# Mutating a nanobody against an HTH HARE-type domain

The nanobody in this tutorial covers a patch of helix, strand and loops on an HTH HARE-type domain-containing protein from a Leptospiraceae bacterium. The patch mixes charged side chains with nonpolar ones. All structures and effects here are computed by a structure prediction model, and real binding may differ.

Target sequence, possibly one domain of the protein: MKVEHKKTLRQRYIKTAILEILKKETNPLAPKEVYEKIISEGLYNFKAKNPISLISTELRSYCKGVNTSTSKEPKLFEMVDGKYRVLS

Starting nanobody: DVQLVESGGGSVQAGGSLRLSCAASGKTDYIQVMGWFRQAPGKEREGVAAGWRLLGRTYYADSVKGRFTVSLDNAENTVYLQMNSLKPEDTALYYCAAVEDIPSDPVDPKYYDYWGQGTQVTVSS

Predicted starting complex, target first:
């Protein structure tokens, strides 16, 4: 499978936009940092008033070992000191 | 939309190998997962293997682990299934499938949006 070699396209889903950002990162990111990079790269068109809150909820929902009423599968992320990275 | 075309099916003796290919065309940019399913006569369609475009993760049904390998070529929008050590119980119509989301169960056909017409694999004893 090839590593990314072209510009990343706008994503249909918040979770895949987050994945596009985090897969490139060597360090875990906070939800605000993820938001800033999504906007900078044009990866998602947020329509809600609180896009950072949406990102935070999405991160928690798909995070290994985090209990939330909105927990979803498959787990995509892991939390490191309050920040998130792609689950290895 | 997306069209999927399988190729590489055929007849082979037990212990043999086949390599399936599935080429995706159309609006393929949003495809996140491509997978292989199979259906023997009188049985329900079952998941065989899947590959995640973004994460490089793969999934295999227990019955094919160690024998089958799924791989994706994102530049060619193509998924492959290398099938080794084939057994008569692998005989089935093999379908390529694709989805624009990350399914919670990669072997559940209900999560897949696009399907090919199938390619027959027949393994004789």

Numbering runs sequentially along each chain, without an antibody scheme. Mutations are always in the nanobody. Each variant is made from and compared with the template, the best design so far, and its mutations are discarded unless it becomes the new template.

## W52D+L55A

Problem: What follows from shrinking two CDR2 side chains?

Solution: The pair is predicted to diminish binding sharply. W52 lay against target P74 and L76, and L55 against target L19 and V86. The variant cannot be placed reliably, perhaps because so much nonpolar surface is gone.

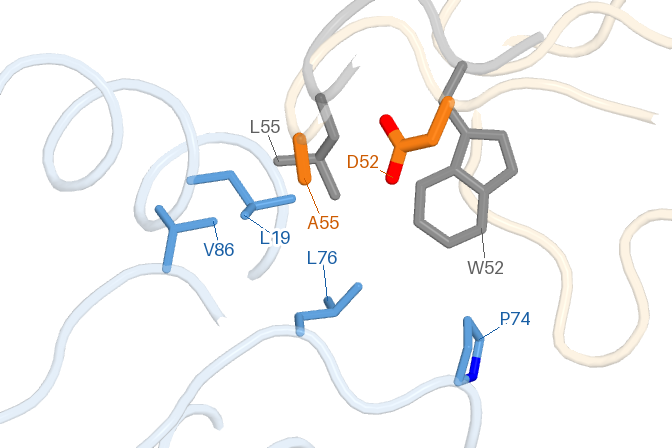
W52D+L55A near target L19, P74, L76 and V86, with old side chains gray, new ones orange and target residues blue. In every panel, a dashed line is a polar contact in that particular model; a bond that most other predictions lack is treated as absent in the text.

## D29Q+P103V

Problem: How does a CDR1 glutamine fare alongside a CDR3 valine?

Solution: Together they are predicted to diminish binding. D29 touched target L9, while P103 only grazed target P74. With the variant's position uncertain, the contacts offer no explanation.

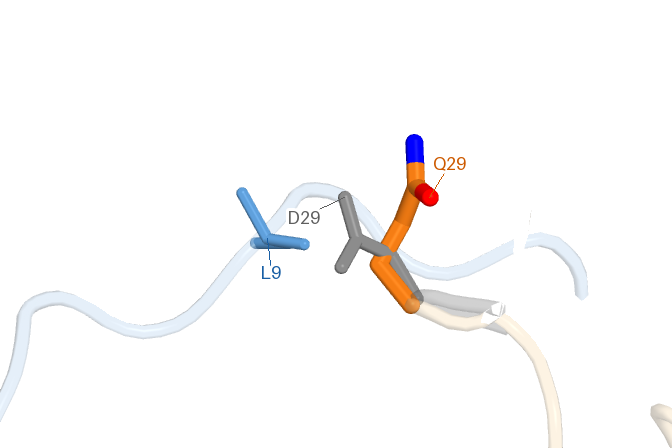
D29Q overlaid on the template's pose, beside target L9.

## Y30F+L54F

Problem: What if phenylalanine enters both CDR1 and CDR2?

Solution: Expect binding to be greatly diminished. Y30 rested against target R12, and L54 against target E20. No dependable pose emerges, and this variant cannot separate the lost hydroxyl from the added bulk.

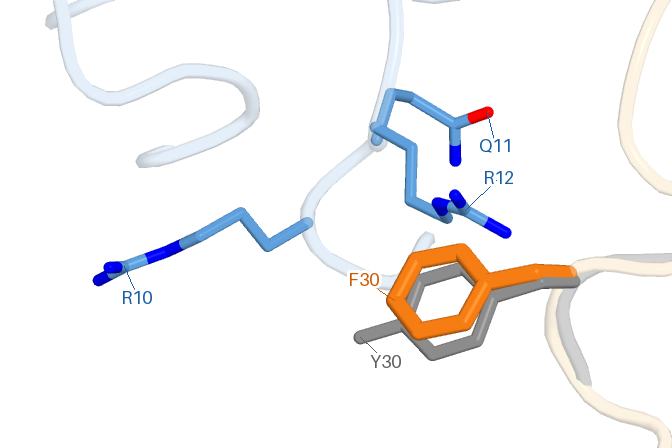
Y30F overlaid on the template's pose, near target R10, Q11 and R12.

## D101S

Problem: How does serine compare with this CDR3 aspartate?

Solution: Serine is predicted to diminish binding severely. D101 touched target Y13 and formed a salt bridge with target K15. The new pose is unresolved, but serine may be too small to engage either neighbor.

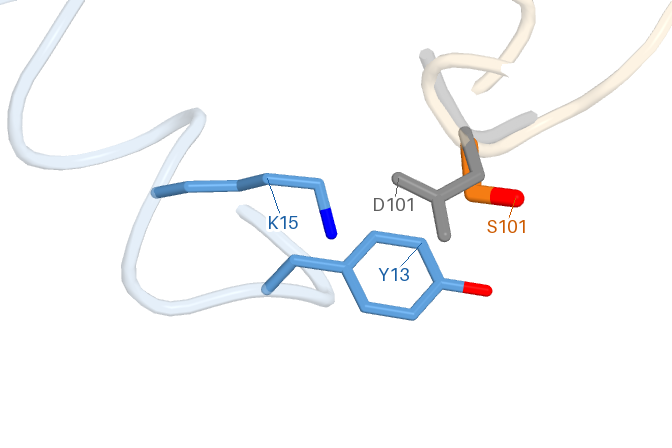
D101S overlaid on the template's pose, near target Y13 and K15.

## R57D+D101F

Problem: What does a CDR2 charge reversal do alongside a CDR3 ring?

Solution: Predicted binding is heavily diminished, with no trustworthy pose. R57 hydrogen-bonded to the backbone of target K75 and L87, and aspartate lacks its reach and donor groups. Phenylalanine also removes the charge that paired with target K15, so either mutation could be responsible.

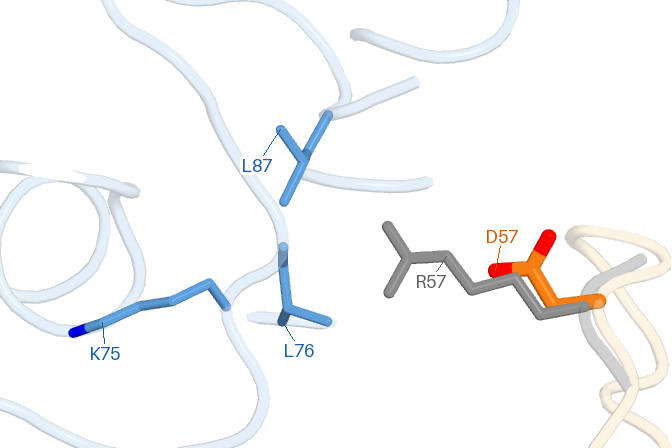
R57D overlaid on the template's pose, near target K75, L76 and L87.

## L54F

Problem: What does this phenylalanine do alone?

Solution: It is predicted to diminish binding greatly, so it could account for the Y30F+L54F result. Leucine sat against E20 on the target's helix. A rigid ring may fit poorly there, though the variant's placement is too uncertain to tell.

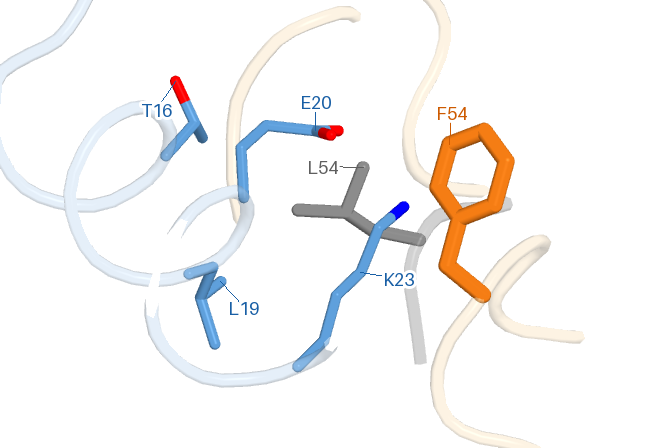
L54F near target T16, L19, E20 and K23.

## L55Y

Problem: How does tyrosine suit position 55 in CDR2?

Solution: The model expects diminished binding and settles on no clear pose. The nonpolar spot that leucine occupied, against target L19 and V86, may be too cramped for a ring.

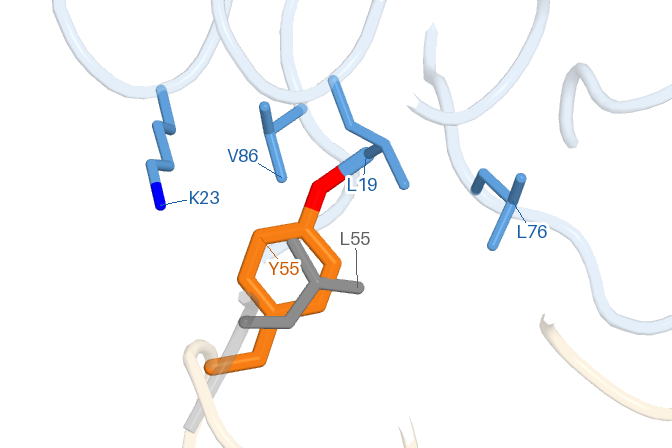
L55Y near target L19, K23, L76 and V86.

## R57M

Problem: What happens when methionine replaces this CDR2 arginine?

Solution: R57M is predicted to diminish binding. Methionine is long and flexible, but cannot donate arginine's hydrogen bonds to the backbone of target K75 and L87. That loss is a plausible cause, although the new pose is uncertain.

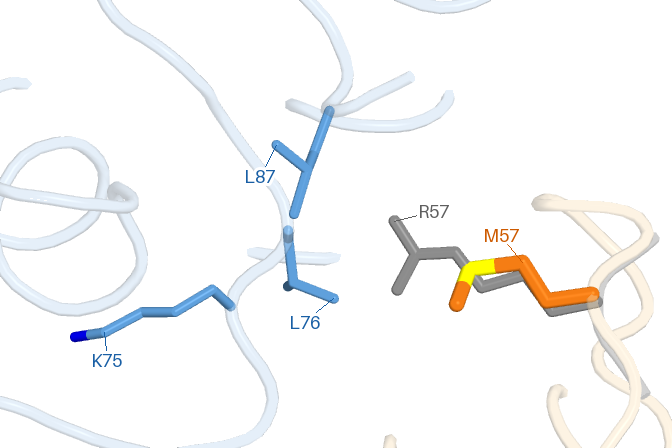
R57M near target K75, L76 and L87.

## E100R

Problem: What comes of reversing this CDR3 charge?

Solution: Diminished binding is the prediction. E100 formed a salt bridge with target R12. The variant has no reliable placement, but arginine would presumably turn that attraction into repulsion.

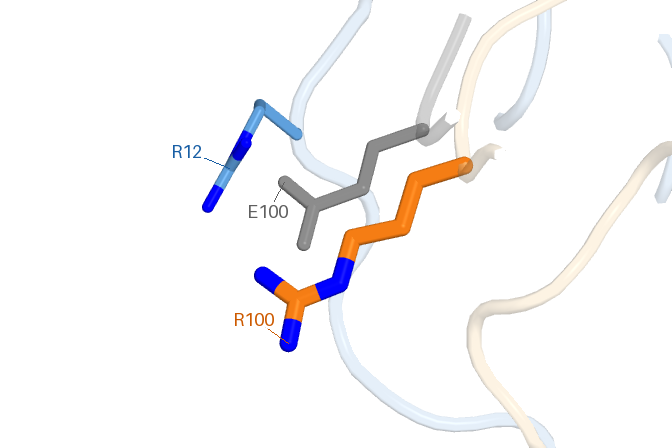
E100R beside target R12.

## L55S

Problem: How does position 55 respond to a small polar residue?

Solution: Serine is predicted to diminish binding drastically, leaving the pose unresolved. It probably offers too little nonpolar surface to cover target L19 and V86 as leucine did.

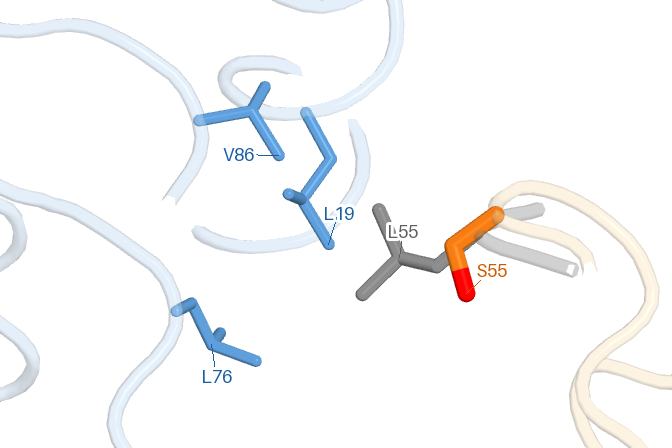
L55S overlaid on the template's pose, near target L19, L76 and V86.

## G56M

Problem: What if this CDR2 glycine gains a side chain?

Solution: Predicted binding is essentially unchanged, and the template stays. Neither glycine nor methionine touches the target consistently, which may explain the indifference.

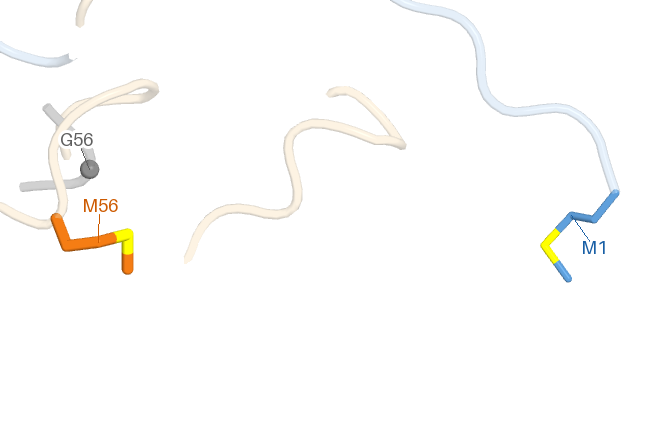
G56M shown with target M1.

## D101N

Problem: How does an amide compare with the acid at 101?

Solution: Asparagine is predicted to diminish binding, though less than serine. It cannot form the salt bridge to target K15, but may retain enough size to meet target Y13. Without a dependable pose, this remains conjecture.

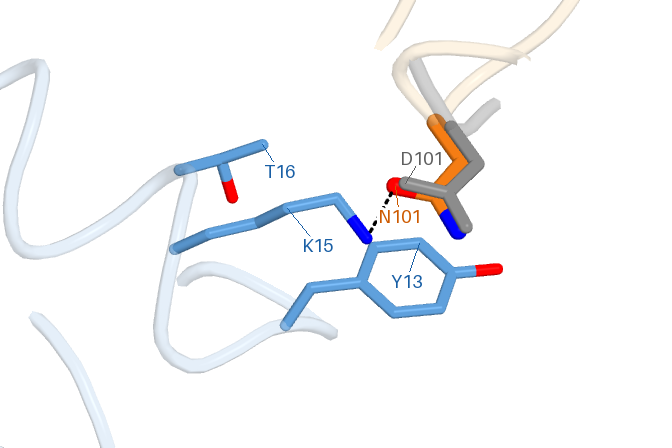
D101N near target Y13, K15 and T16.

## L55F+D101M

Problem: What do a CDR2 phenylalanine and a CDR3 methionine do together?

Solution: They are predicted to diminish binding steeply, and no convincing pose is found. The ring may crowd target L19 and V86, while methionine gives up the pairing with target K15. Their effects cannot be separated.

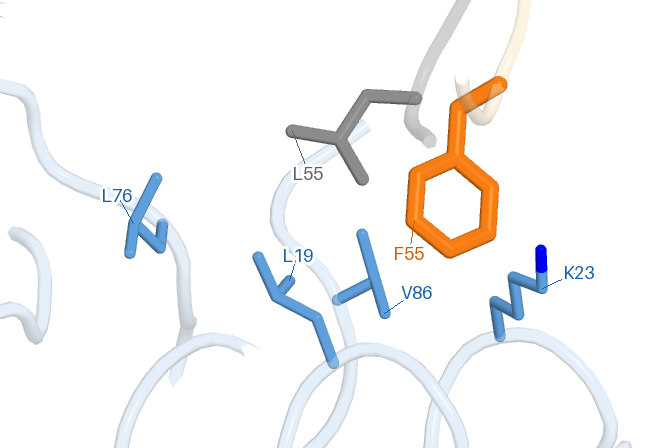
L55F overlaid on the template's pose, near target L19, K23, L76 and V86.

## W52I+L54I

Problem: How do two isoleucines fare in CDR2?

Solution: The pair is predicted to boost binding and becomes the template. I54 meets target L19 and K23 as well as E20. I52 loses tryptophan's contacts with target P74 and L76, and nanobody I102 also leaves L76. Broader coverage of the helix may outweigh these losses, but neither mutation is tested alone.

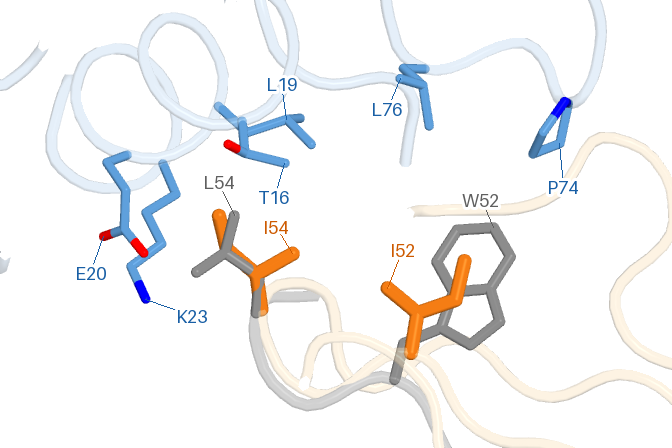
W52I+L54I near target T16, L19, E20, K23, P74 and L76.

## L55V

Problem: What does shortening leucine 55 to valine do?

Solution: A boost in binding is predicted, and the template takes on V55. Leucine by now touched only target L19, whereas valine also reaches V86. Nanobody I54, R57 and Y59 gain contact with target T16, L87 and P74, respectively. A compact nonpolar residue probably lets the loop settle closer.

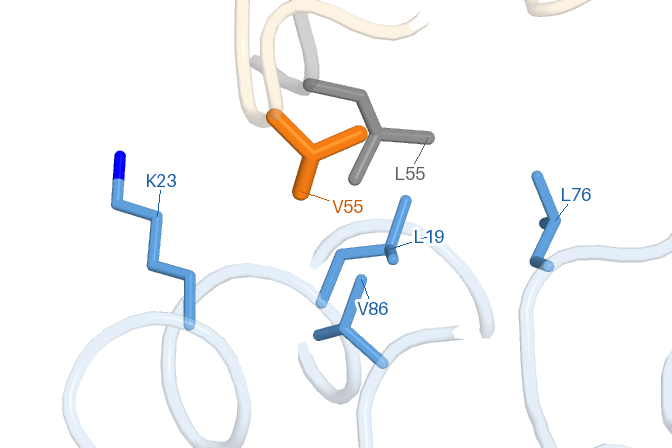
L55V near target L19, K23, L76 and V86.

## I54Q+E100I

Problem: What if position 54 turns polar and position 100 nonpolar?

Solution: The combination is predicted to diminish binding strongly. Q54 hydrogen-bonds to target E20 and the backbone of T16, and keeps its own backbone bond to K23, but no longer nestles against E20 and K23. I100 touches target R12 without the salt bridge. The new hydrogen bonds apparently fail to repay these losses.

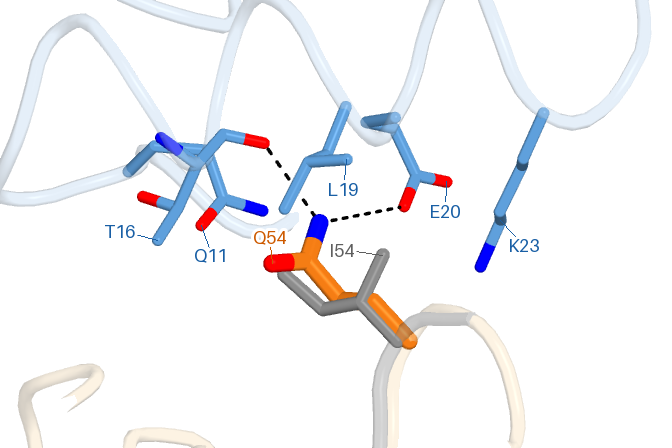
I54Q near target Q11, T16, L19, E20 and K23.

## V55E

Problem: How does an acid behave at position 55?

Solution: Glutamate is predicted to diminish binding by a wide margin. It keeps contact with target L19 but loses V86, and nanobody I54 stops resting against target K23. A charge is probably costly on this nonpolar spot.

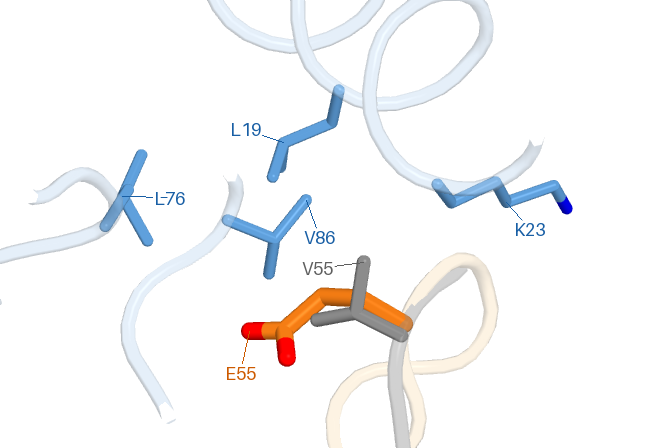
V55E near target L19, K23, L76 and V86.

## S104R

Problem: What does arginine bring to this CDR3 position?

Solution: The model predicts about the same binding, so the template keeps serine. S104 merely brushed target E73 and P74. Arginine lies against E73, but no salt bridge appears despite the opposite charges.

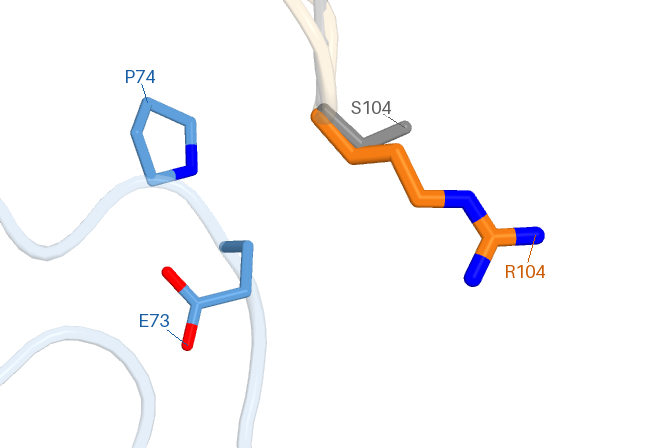
S104R near target E73 and P74.

## D101H

Problem: How does histidine fare at position 101?

Solution: D101H is predicted to boost binding and joins the template. Histidine keeps contact with target Y13 but drops the K15 salt bridge. Nanobody Q32 loses its hydrogen bond to target Q11, and I102 a contact it had regained with target L76. These losses do not explain the gain, though a polar ring may suit Y13.

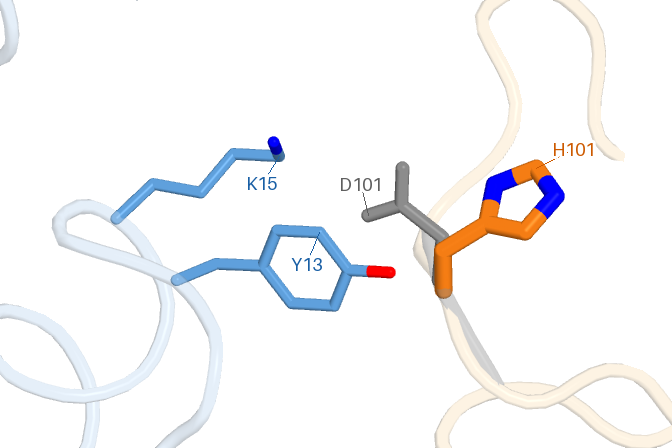
D101H near target Y13 and K15.

## What the predictions favor

The best design carries W52I+L54I+L55V+D101H. It is predicted to bind far better than the starting nanobody, with a confidently modelled interface.

Final nanobody: DVQLVESGGGSVQAGGSLRLSCAASGKTDYIQVMGWFRQAPGKEREGVAAGIRIVGRTYYADSVKGRFTVSLDNAENTVYLQMNSLKPEDTALYYCAAVEHIPSDPVDPKYYDYWGQGTQVTVSS

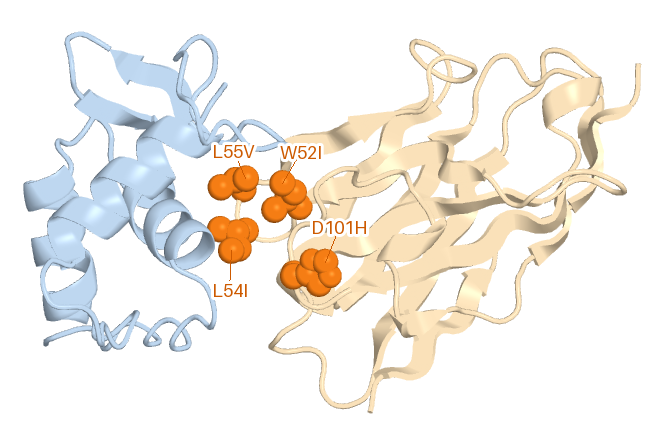
The whole final complex, with the target pale blue, the nanobody pale orange and side chains that differ from the start as orange spheres.

In CDR2, the predictions favor branched, nonpolar side chains: isoleucine at 54 across target T16, L19, E20 and K23, and valine at 55 against target L19 and V86. Position 52 can do without tryptophan, at least alongside I54. Arginine is favored at 57, where it now touches target L87 and hydrogen-bonds to the backbone of S88, while nanobody Y59 covers target P74.

In CDR3, they favor glutamate at 100 opposite target R12, and histidine at 101 against target Y13, where a salt bridge to K15 is dispensable. Nanobody I102 meets target T16 and P74. In CDR1, D29, Y30 and Q32 touch target L9, R12 and T16, respectively, though none of these four is mutated alone.

The predictions disfavor phenylalanine at 54, tyrosine, serine or glutamate at 55, methionine at 57, a positive charge at 100, and serine or asparagine at 101. The longer side chains tried at 56 and 104 make little predicted difference.